Biochemist: Which surface of the target does the binder cover?

Structural biologist: A largely hydrophobic stretch of strands, with the helices and loops beside them, on an exonuclease domain-containing protein from Rhizoctonia solani. Every structure and every effect on binding we discuss is computed, not measured.

Biochemist: The target sequence is: MHPYSAASTSLIPSKTPLAVPPKYYSPERYRGLSCLAVGAGAGGSVNMLAKVIIVDYWGNAMLDTFVRPTEPVIDYRTAQTKITDEDLDGPQALPFAIVQARVIELISGYIIIGHSLWNDLSVLGIG

The starting binder, our first baseline, is: QSSAKFVFKYEKENPEDLKPKKTKIIKKNKKTGSLLIEVSVLNKKTKKEEKISIFVLGAKDGGEFSDEELEEKAKDYIEIFFDFLKEFKKQ

Predicted structure:
């Protein structure tokens, strides 16, 4: 039996060649990432991060937070996002820099799964 | 409906019903080794094409990587992801 070991597979590239990953999966190596954005700038056309959710493999929330706007919100996109001004101006919204740092901590060393993640990474300033 | 929860609650289908249709590397960072991959999967039972993103964050000073090295890593992560889907369905 060849148990899958996360320790034998590096998720962070190095100058040395990486070993071929084991066949077995390791659920601890996976986290899900999802973001919601609101509209900033002219016509609300600029995407601005408004909510971040990170879950583990089992669906437990590791981060689930609104993000304090860094620019005026022009379009809350509420029909799609369900986000309101109370969500983003209230005490539950965290500053962007804190959210960004927390996201980096939570995704470093993991295989991140999501949908259209280039959008999420863009508004998070990660990449 | 969170896309993160959707991915981990991905359809419990027969593995033969979840065939990769297309894979592509969206972004390669040759200085850090970060990889963003898109996998299109056809679900034969629902007849829907699903697009799933896989992202691996590289190190700030990870080194310099060739395109060939990053492409091989991407193949490995794609293979691991489909192995993961198979094991997920058995649970």
């Amino acid at each position: 039996m060849h148990p899958y070991s996360a320790a034998s597979t590096s998720l962070i590239p190095s100058k040395t060649p990486l070993a071929v990953p084991p066949k077995y999966y390791s659920p601890e190596r996976y986290r899900g990432l999802s973001c919601l954005a609101v509209g900033a700038g002219a016509g609300g056309s600029v995407n601005m991060l408004a909510k971040v959710i990170i879950v583990d493999y089992w669906g437990n929330a590791m981060l689930d937070t609104f993000v304090r706007p860094t620019e005026p919100v022009i379009d809350y996109r509420t029909a799609q996002t369900k986000i309101t001004d109370e969500d983003l101006d209230g005490p539950q919204a965290l500053p962007f820099a804190i959210v960004q740092a927390r996201v980096i901590e939570l995704i470093s060393g993991y295989i991140i799964i999501g949908h259209s993640l280039w959008n999420d990474l863009s508004v998070l300033g990660i990449g | 409906q969170s896309s993160a929860k959707f991915v981990f609650k991905y359809e419990k289908e027969n593995p033969e019903d979840l065939k990769p249709k297309k894979t592509k590397i969206i972004k390669k960072n040759k200085k850090t080794g970060s990889l963003l991959i898109e996998v299109s999967v056809l679900n034969k039972k629902t007849k829907k094409e699903e697009k799933i993103s896989i992202f691996v964050l590289g190190a700030k000073d990870g080194g310099e990587f060739s395109d060939e090295e990053l492409e091989e890593k991407a193949k490995d992560y794609i293979e691991i992801f489909f192995d993961f889907l198979k094991e997920f369905k058995k649970q």

Each round mutates the baseline, the best binder so far. With valine in place of Phe88, would binding suffer?

Structural biologist: No, it is predicted to hold steady. Phe88, in the binder's second helix, rests on target Tyr57. Valine only grazes that ring and the pose shifts, so this contact seems dispensable.

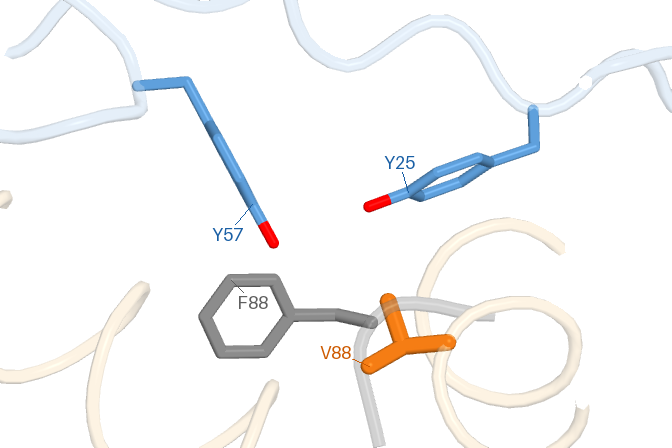
Valine in place of Phe88 near target Tyr25 and Tyr57, with the old side chain gray, the new one orange and target residues blue. Dashes in these pictures mark polar contacts in a single prediction; the text goes by what most predictions agree on, which may be fewer bonds.

Biochemist: Is methionine in place of Leu57 bad news for binding?

Structural biologist: Neither good nor bad, as modelled. This loop leucine lies against target Ile107 and Ser108. Methionine, also hydrophobic but more flexible, keeps Ile107 and trades Ser108 for Ile104, apparently an even exchange.

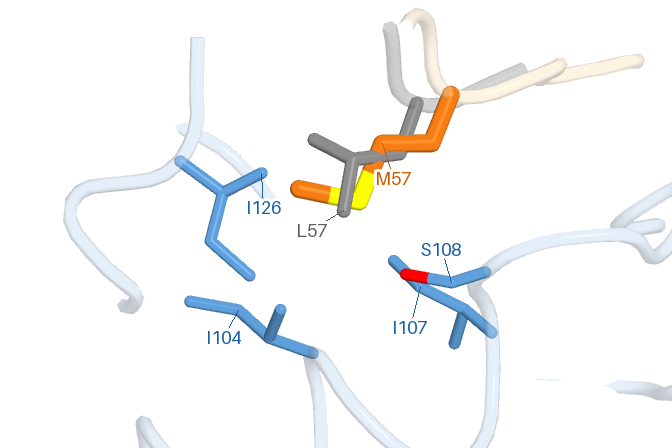
Methionine in place of Leu57, with target Ile104, Ile107 and Ser108.

Biochemist: Predict how serine in place of Ala4 affects complex formation.

Structural biologist: It is predicted to be unaffected. Both small residues merely brush target Val55 from the binder's opening loop. The pose shifts, and gains and losses elsewhere seem to cancel.

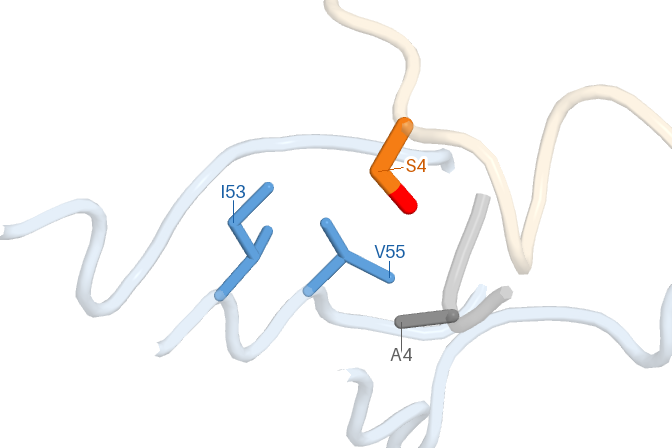
Serine in place of Ala4, with target Ile53 and Val55.

Biochemist: Is lysine in place of Val7, with leucine in place of Phe81, a downgrade?

Structural biologist: Yes, a predicted downgrade. Val7, in the first helix, sits against target Gly114, and Phe81, in the second, against target Ile113. Both replacements barely reach the target. Lost hydrophobic packing is a plausible cause, but either mutation could be responsible.

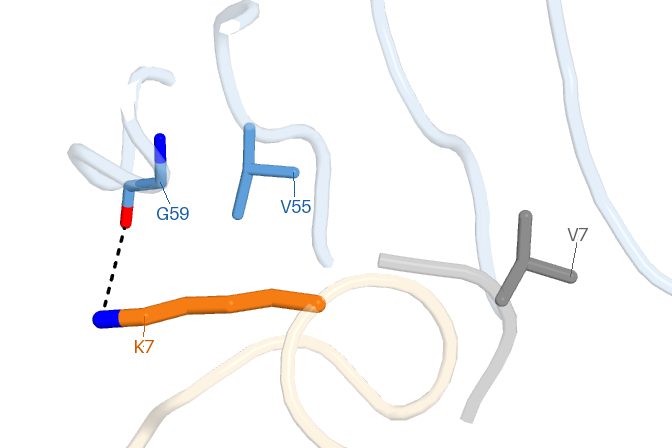
Lysine in place of Val7, with target Val55 and Gly59.

Biochemist: Should I expect leucine in place of Gln91 to boost binding?

Structural biologist: No, expect no change. The terminal glutamine has no lasting contact, while leucine reaches target Tyr57. A chain end may be too mobile for that to pay.

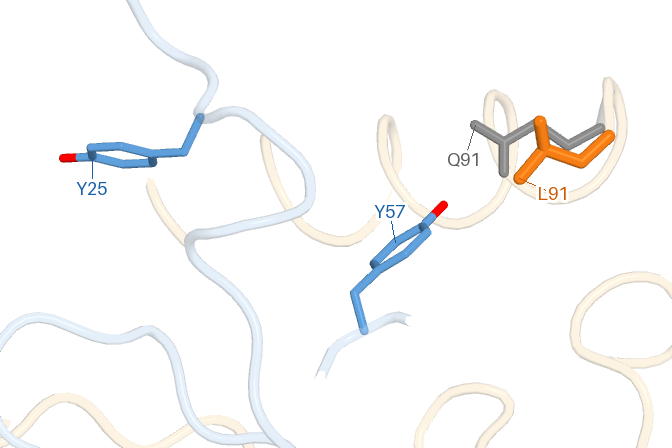
Leucine in place of Gln91, with target Tyr25 and Tyr57.

Biochemist: Would binding suffer with aspartate in place of Gly33?

Structural biologist: Yes, severely, by prediction. Neither residue holds the target from this spot in the second strand, so direct contacts don't explain it. The pose shifts, and binder Phe8, Leu36 and Phe84 lose some packing.

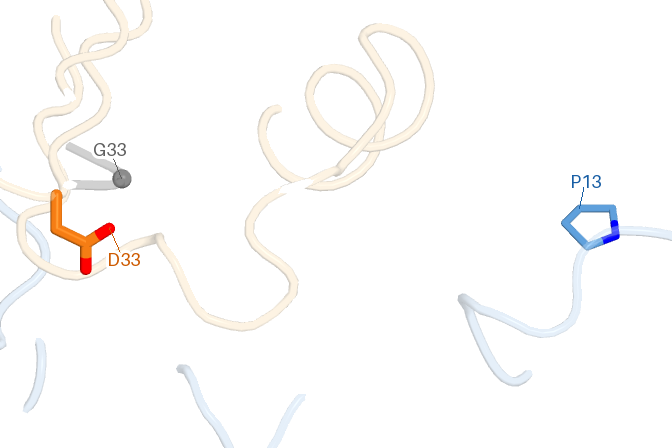
Aspartate in place of Gly33, with target Pro13.

Biochemist: Is histidine in place of Lys51, with tryptophan in place of Val56, bad news?

Structural biologist: Yes, very bad news for predicted binding. Both sit in the third strand. Histidine keeps lysine's hydrogen bond to target His115 through the backbone, and tryptophan, like valine, only skims the target around Tyr110. Its bulk might disturb the strand, but the two mutations can't be separated.

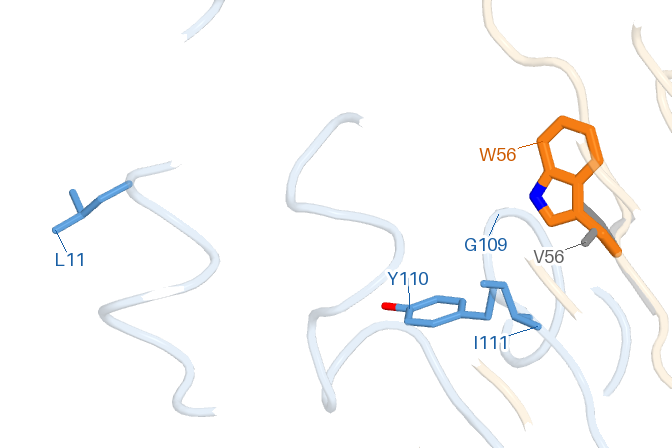
Tryptophan in place of Val56, with target Gly109, Tyr110 and Ile111.

Biochemist: What does proline in place of Phe55 do to complex formation?

Structural biologist: It is predicted to be strongly disfavoured, with no reliable pose. Phe55, in the third strand, nestles against target Ile107, Ile112 and Leu121, and pairs backbone to backbone with Ile112. Proline lacks both the large side chain and the amide hydrogen, so it probably undermines packing and pairing together.

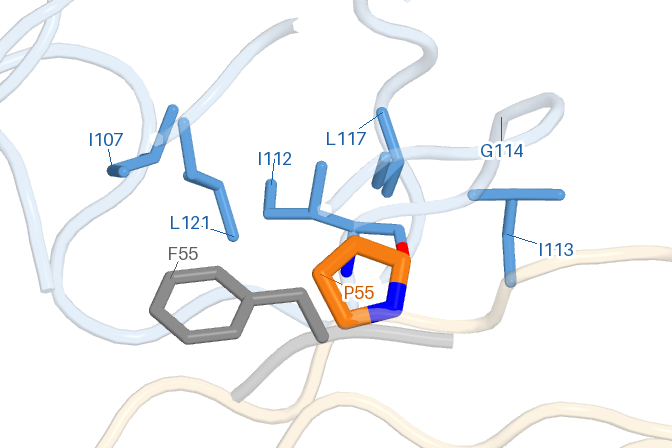
Proline in place of Phe55, overlaid on the baseline pose, with target Ile107, Ile112 and Leu121.

Biochemist: Would alanine in place of Gly33 count as a downgrade?

Structural biologist: Yes, a large predicted one. Alanine just brushes target Leu18, where glycine has no steady partner, and the pose moves. Since a methyl group fails as aspartate does, I infer that the binder needs glycine's backbone freedom or tiny size here.

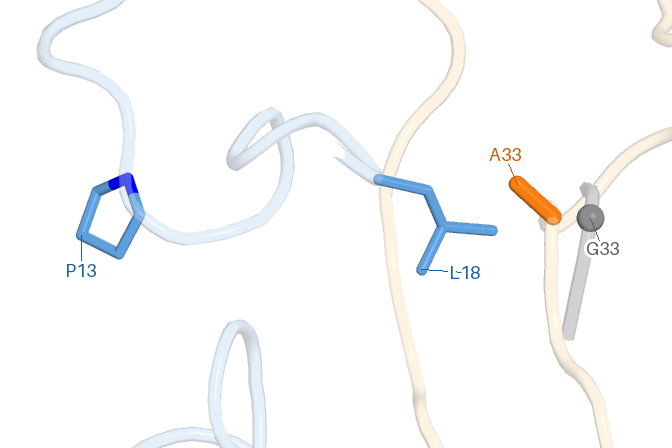
Alanine in place of Gly33, with target Pro13 and Leu18.

Biochemist: Is threonine in place of Ile52 likely to boost binding?

Structural biologist: No, expect a decline. This third-strand isoleucine lightly touches target Ile113 and Gly114, whereas threonine hydrogen-bonds to the Gly114 backbone. That bond may not repay the cost of putting a polar group in hydrophobic surroundings.

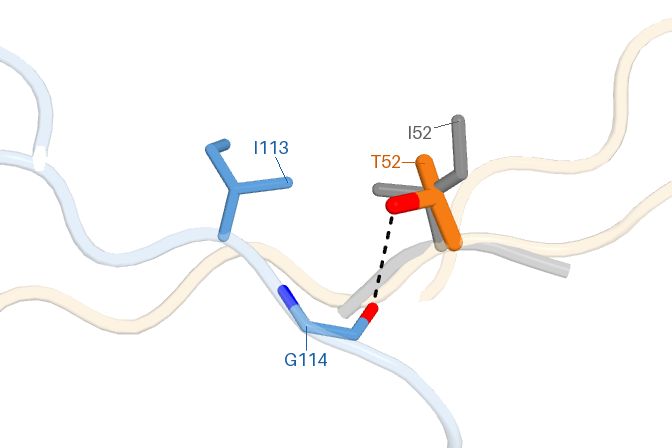
Threonine in place of Ile52, with target Ile113 and Gly114.

Biochemist: With phenylalanine in place of Leu57, would binding suffer?

Structural biologist: Yes, heavily, in the prediction, and no dependable pose emerges. The site by target Ile107 and Ser108 accepts leucine or methionine, so a rigid ring is probably too bulky.

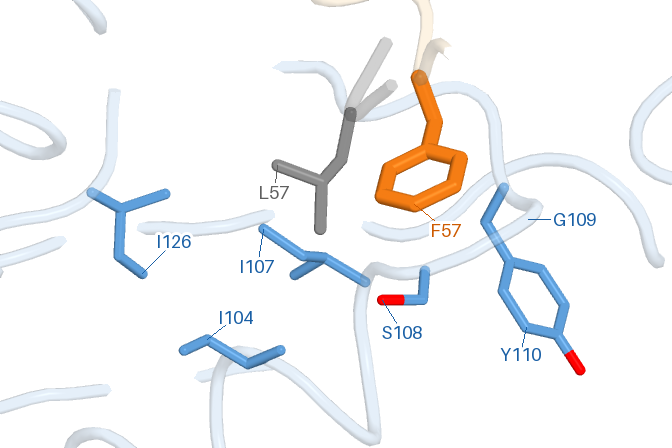
Phenylalanine in place of Leu57, with target Ile104, Ile107 and Ser108.

Biochemist: And is alanine in place of Leu57 bad news?

Structural biologist: Yes, predicted binding falls sharply. Alanine only grazes target Ile107 and Ser108, which leucine covers. Taken together, the variants suggest that this site needs a medium-sized, pliable hydrophobic side chain.

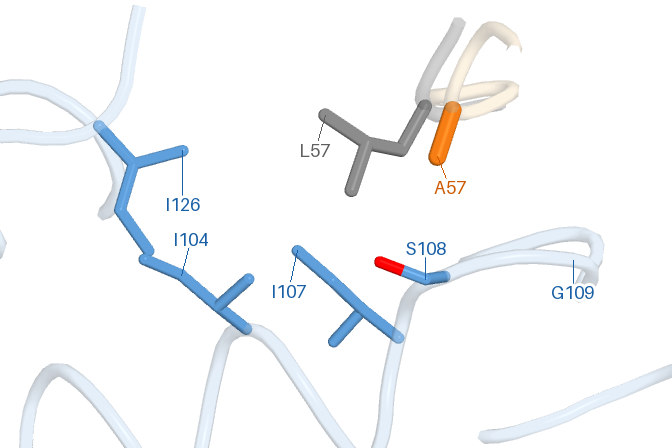
Alanine in place of Leu57, with target Ile107, Ser108 and Gly109.

Biochemist: Predict complex formation with glutamine in place of Phe8 and proline in place of Glu64.

Structural biologist: Essentially unaffected, as computed. Phe8, in the first helix, fills a broad patch including target Tyr30, Val55, Tyr57 and Ile113, while glutamine merely skims Trp58 and Gly59. In the loop, proline loses Glu64's faint touch on target Lys15. The pose shifts and binder Phe6 reaches target Gly114, but the contacts don't really explain such tolerance.

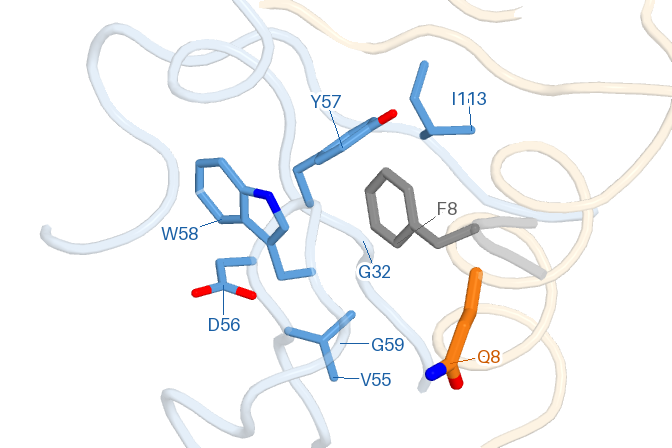
Glutamine in place of Phe8, with target Val55, Tyr57, Trp58 and Gly59.

Biochemist: Is glutamate in place of Ile80 a downgrade from the baseline?

Structural biologist: No, a predicted upgrade, and it becomes the baseline. Ile80, in the second helix, leans on target Pro21. Glutamate instead forms a salt bridge with target Arg29, and binder Glu79 gains one with target Lys23. Matching this positive patch is the likely benefit.

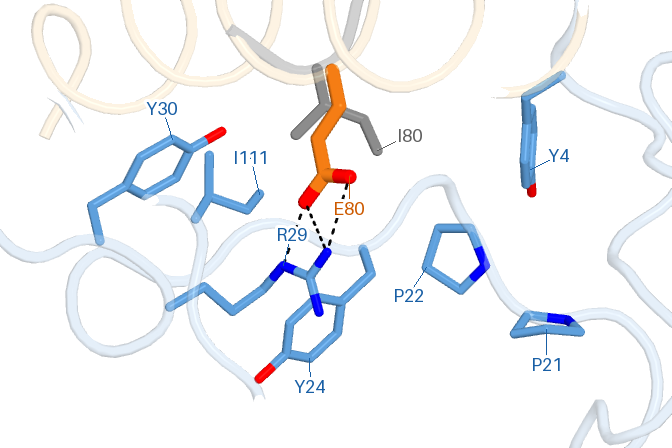
Glutamate in place of Ile80, with target Pro21, Arg29 and Tyr30.

Biochemist: Should I expect a boost from tyrosine in place of Gln1 and methionine in place of Phe55?

Structural biologist: No, expect no change from the Glu80 baseline. At the chain's start, tyrosine lies on target Ile53 as glutamine does. Methionine keeps the backbone pairing with target Ile112 and the packing on Leu121, exchanging Ile107 and Ile126 for side-chain contact with Ile112 and Leu117. An aromatic ring seems optional there.

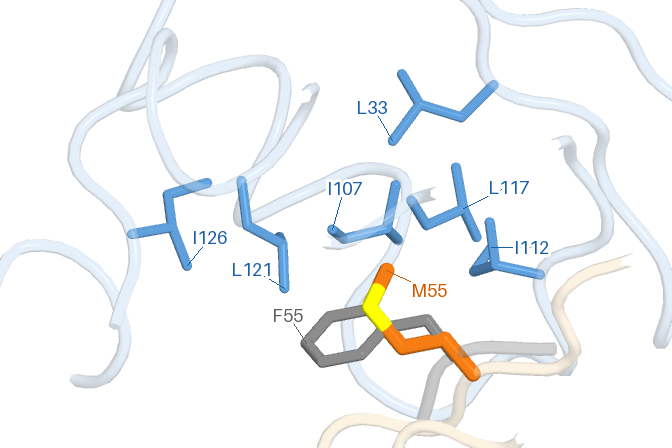
Methionine in place of Phe55, with target Ile112, Leu117 and Leu121.

Biochemist: Would binding suffer with glutamate in place of Lys12?

Structural biologist: No, it is predicted to hold. Neither side chain engages the target steadily from the first helix, which probably makes the charge reversal harmless.

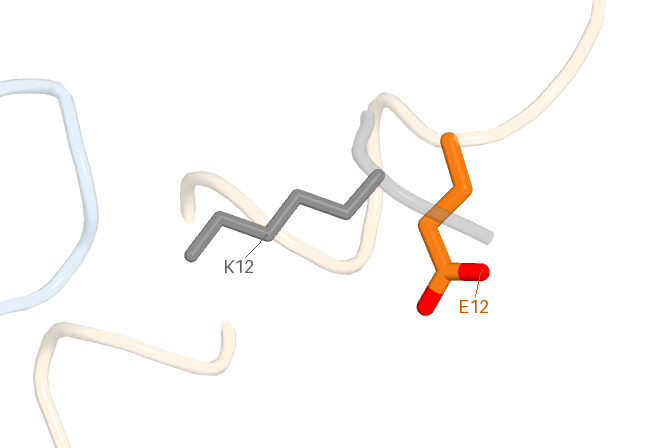
Glutamate in place of Lys12, with no target residue near enough to draw.

Biochemist: Is asparagine in place of Ser3, with tyrosine in place of Phe88, bad news?

Structural biologist: Neither good nor bad, by prediction. Asparagine in the opening loop grazes target Ser34 just as serine does, and tyrosine keeps phenylalanine's packing on target Tyr57.

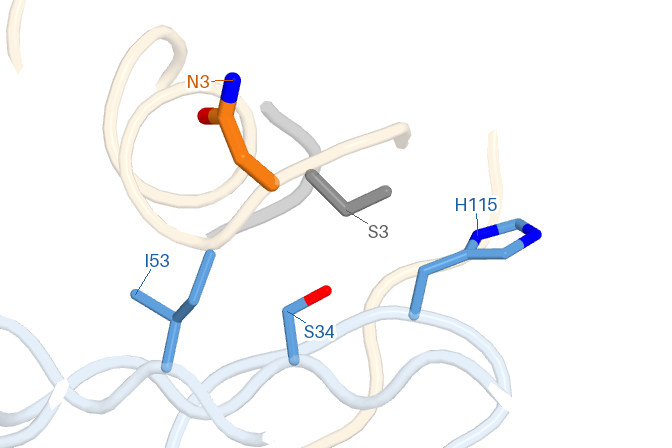
Asparagine in place of Ser3, with target Ser34, Ile53 and His115.

Biochemist: How does complex formation respond to arginine in place of Lys12, with tyrosine in place of Phe88?

Structural biologist: It is predicted to be favoured, and both join Glu80 in the baseline. Unlike lysine, arginine lies against target Tyr57 and hydrogen-bonds to its backbone. Tyr88 retains Tyr57 and adds target Pro27, although the Glu79 salt bridge goes. The previous round, where Tyr88 brings no gain, points toward arginine, but neither mutation is tested alone.

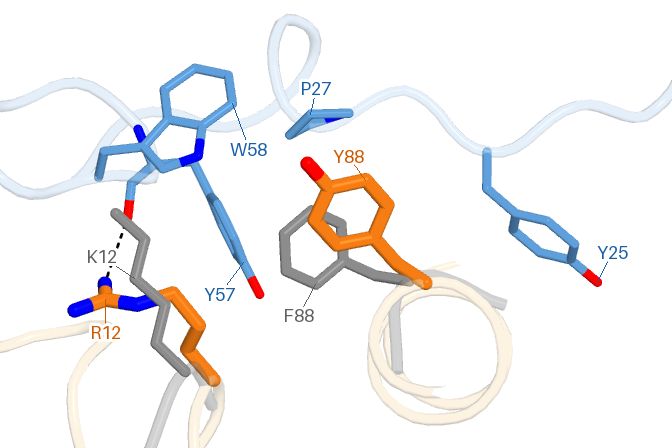
Arginine in place of Lys12 and tyrosine in place of Phe88, with target Pro27 and Tyr57.

Biochemist: Is valine in place of Phe84, with alanine in place of Glu87, a downgrade?

Structural biologist: No, a predicted lateral move, so the baseline stands. Both are in the second helix. Valine keeps phenylalanine's packing on target Tyr25, Pro27, Tyr30 and Tyr57, losing Ser26, while alanine gives up glutamate's contact with Tyr25. A new hydrogen bond from binder Glu80 to target Tyr30 may compensate.

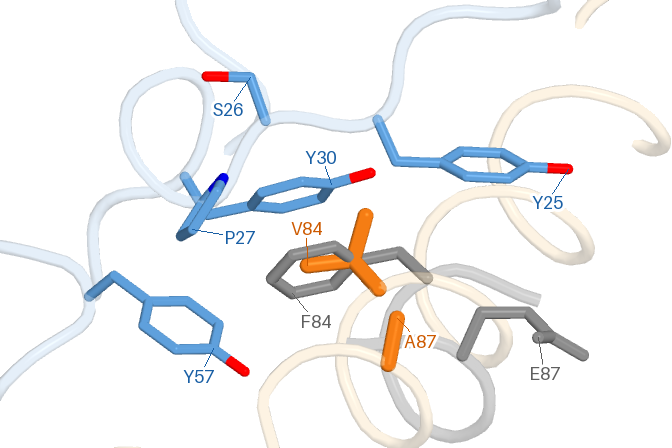
Valine in place of Phe84 and alanine in place of Glu87, with target Tyr25, Pro27, Tyr30 and Tyr57.

Biochemist: Which design comes out best overall?

Structural biologist: The one carrying Arg12, Glu80 and Tyr88, which is predicted to bind far better than the start, with a confidently modelled interface.

Its sequence is: QSSAKFVFKYERENPEDLKPKKTKIIKKNKKTGSLLIEVSVLNKKTKKEEKISIFVLGAKDGGEFSDEELEEKAKDYIEEFFDFLKEYKKQ

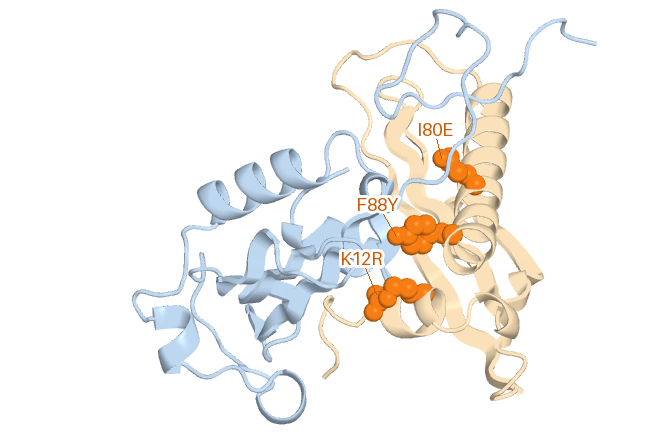
The whole final complex, with the target pale blue, the binder pale orange and the mutated side chains as orange spheres.

Biochemist: So what does this target want from a binder?

Structural biologist: The predictions favour a strand that pairs with the target's, binder Ser53 with target Gly114 and binder Phe55 with target Ile112. Hydrophobic side chains surround it: phenylalanine or methionine at binder position 55, leucine or methionine at 57 against target Ile107, and binder Leu36 against target Trp118 and Leu121.

From the helices, binder Val7 and Phe81 cover target Ile113, while binder Phe8, Phe84 and Tyr88 meet target Tyr57, though those rings each prove replaceable in some variant. The predicted gains come at the edges, from glutamate at binder position 80 facing target Arg29, and from arginine at 12 together with tyrosine at 88 around target Tyr57.

In the binder, the predictions argue against replacing Gly33, and against proline at 55, alanine or phenylalanine at 57, and threonine at 52. They also disfavour Lys7 combined with Leu81, and His51 combined with Trp56.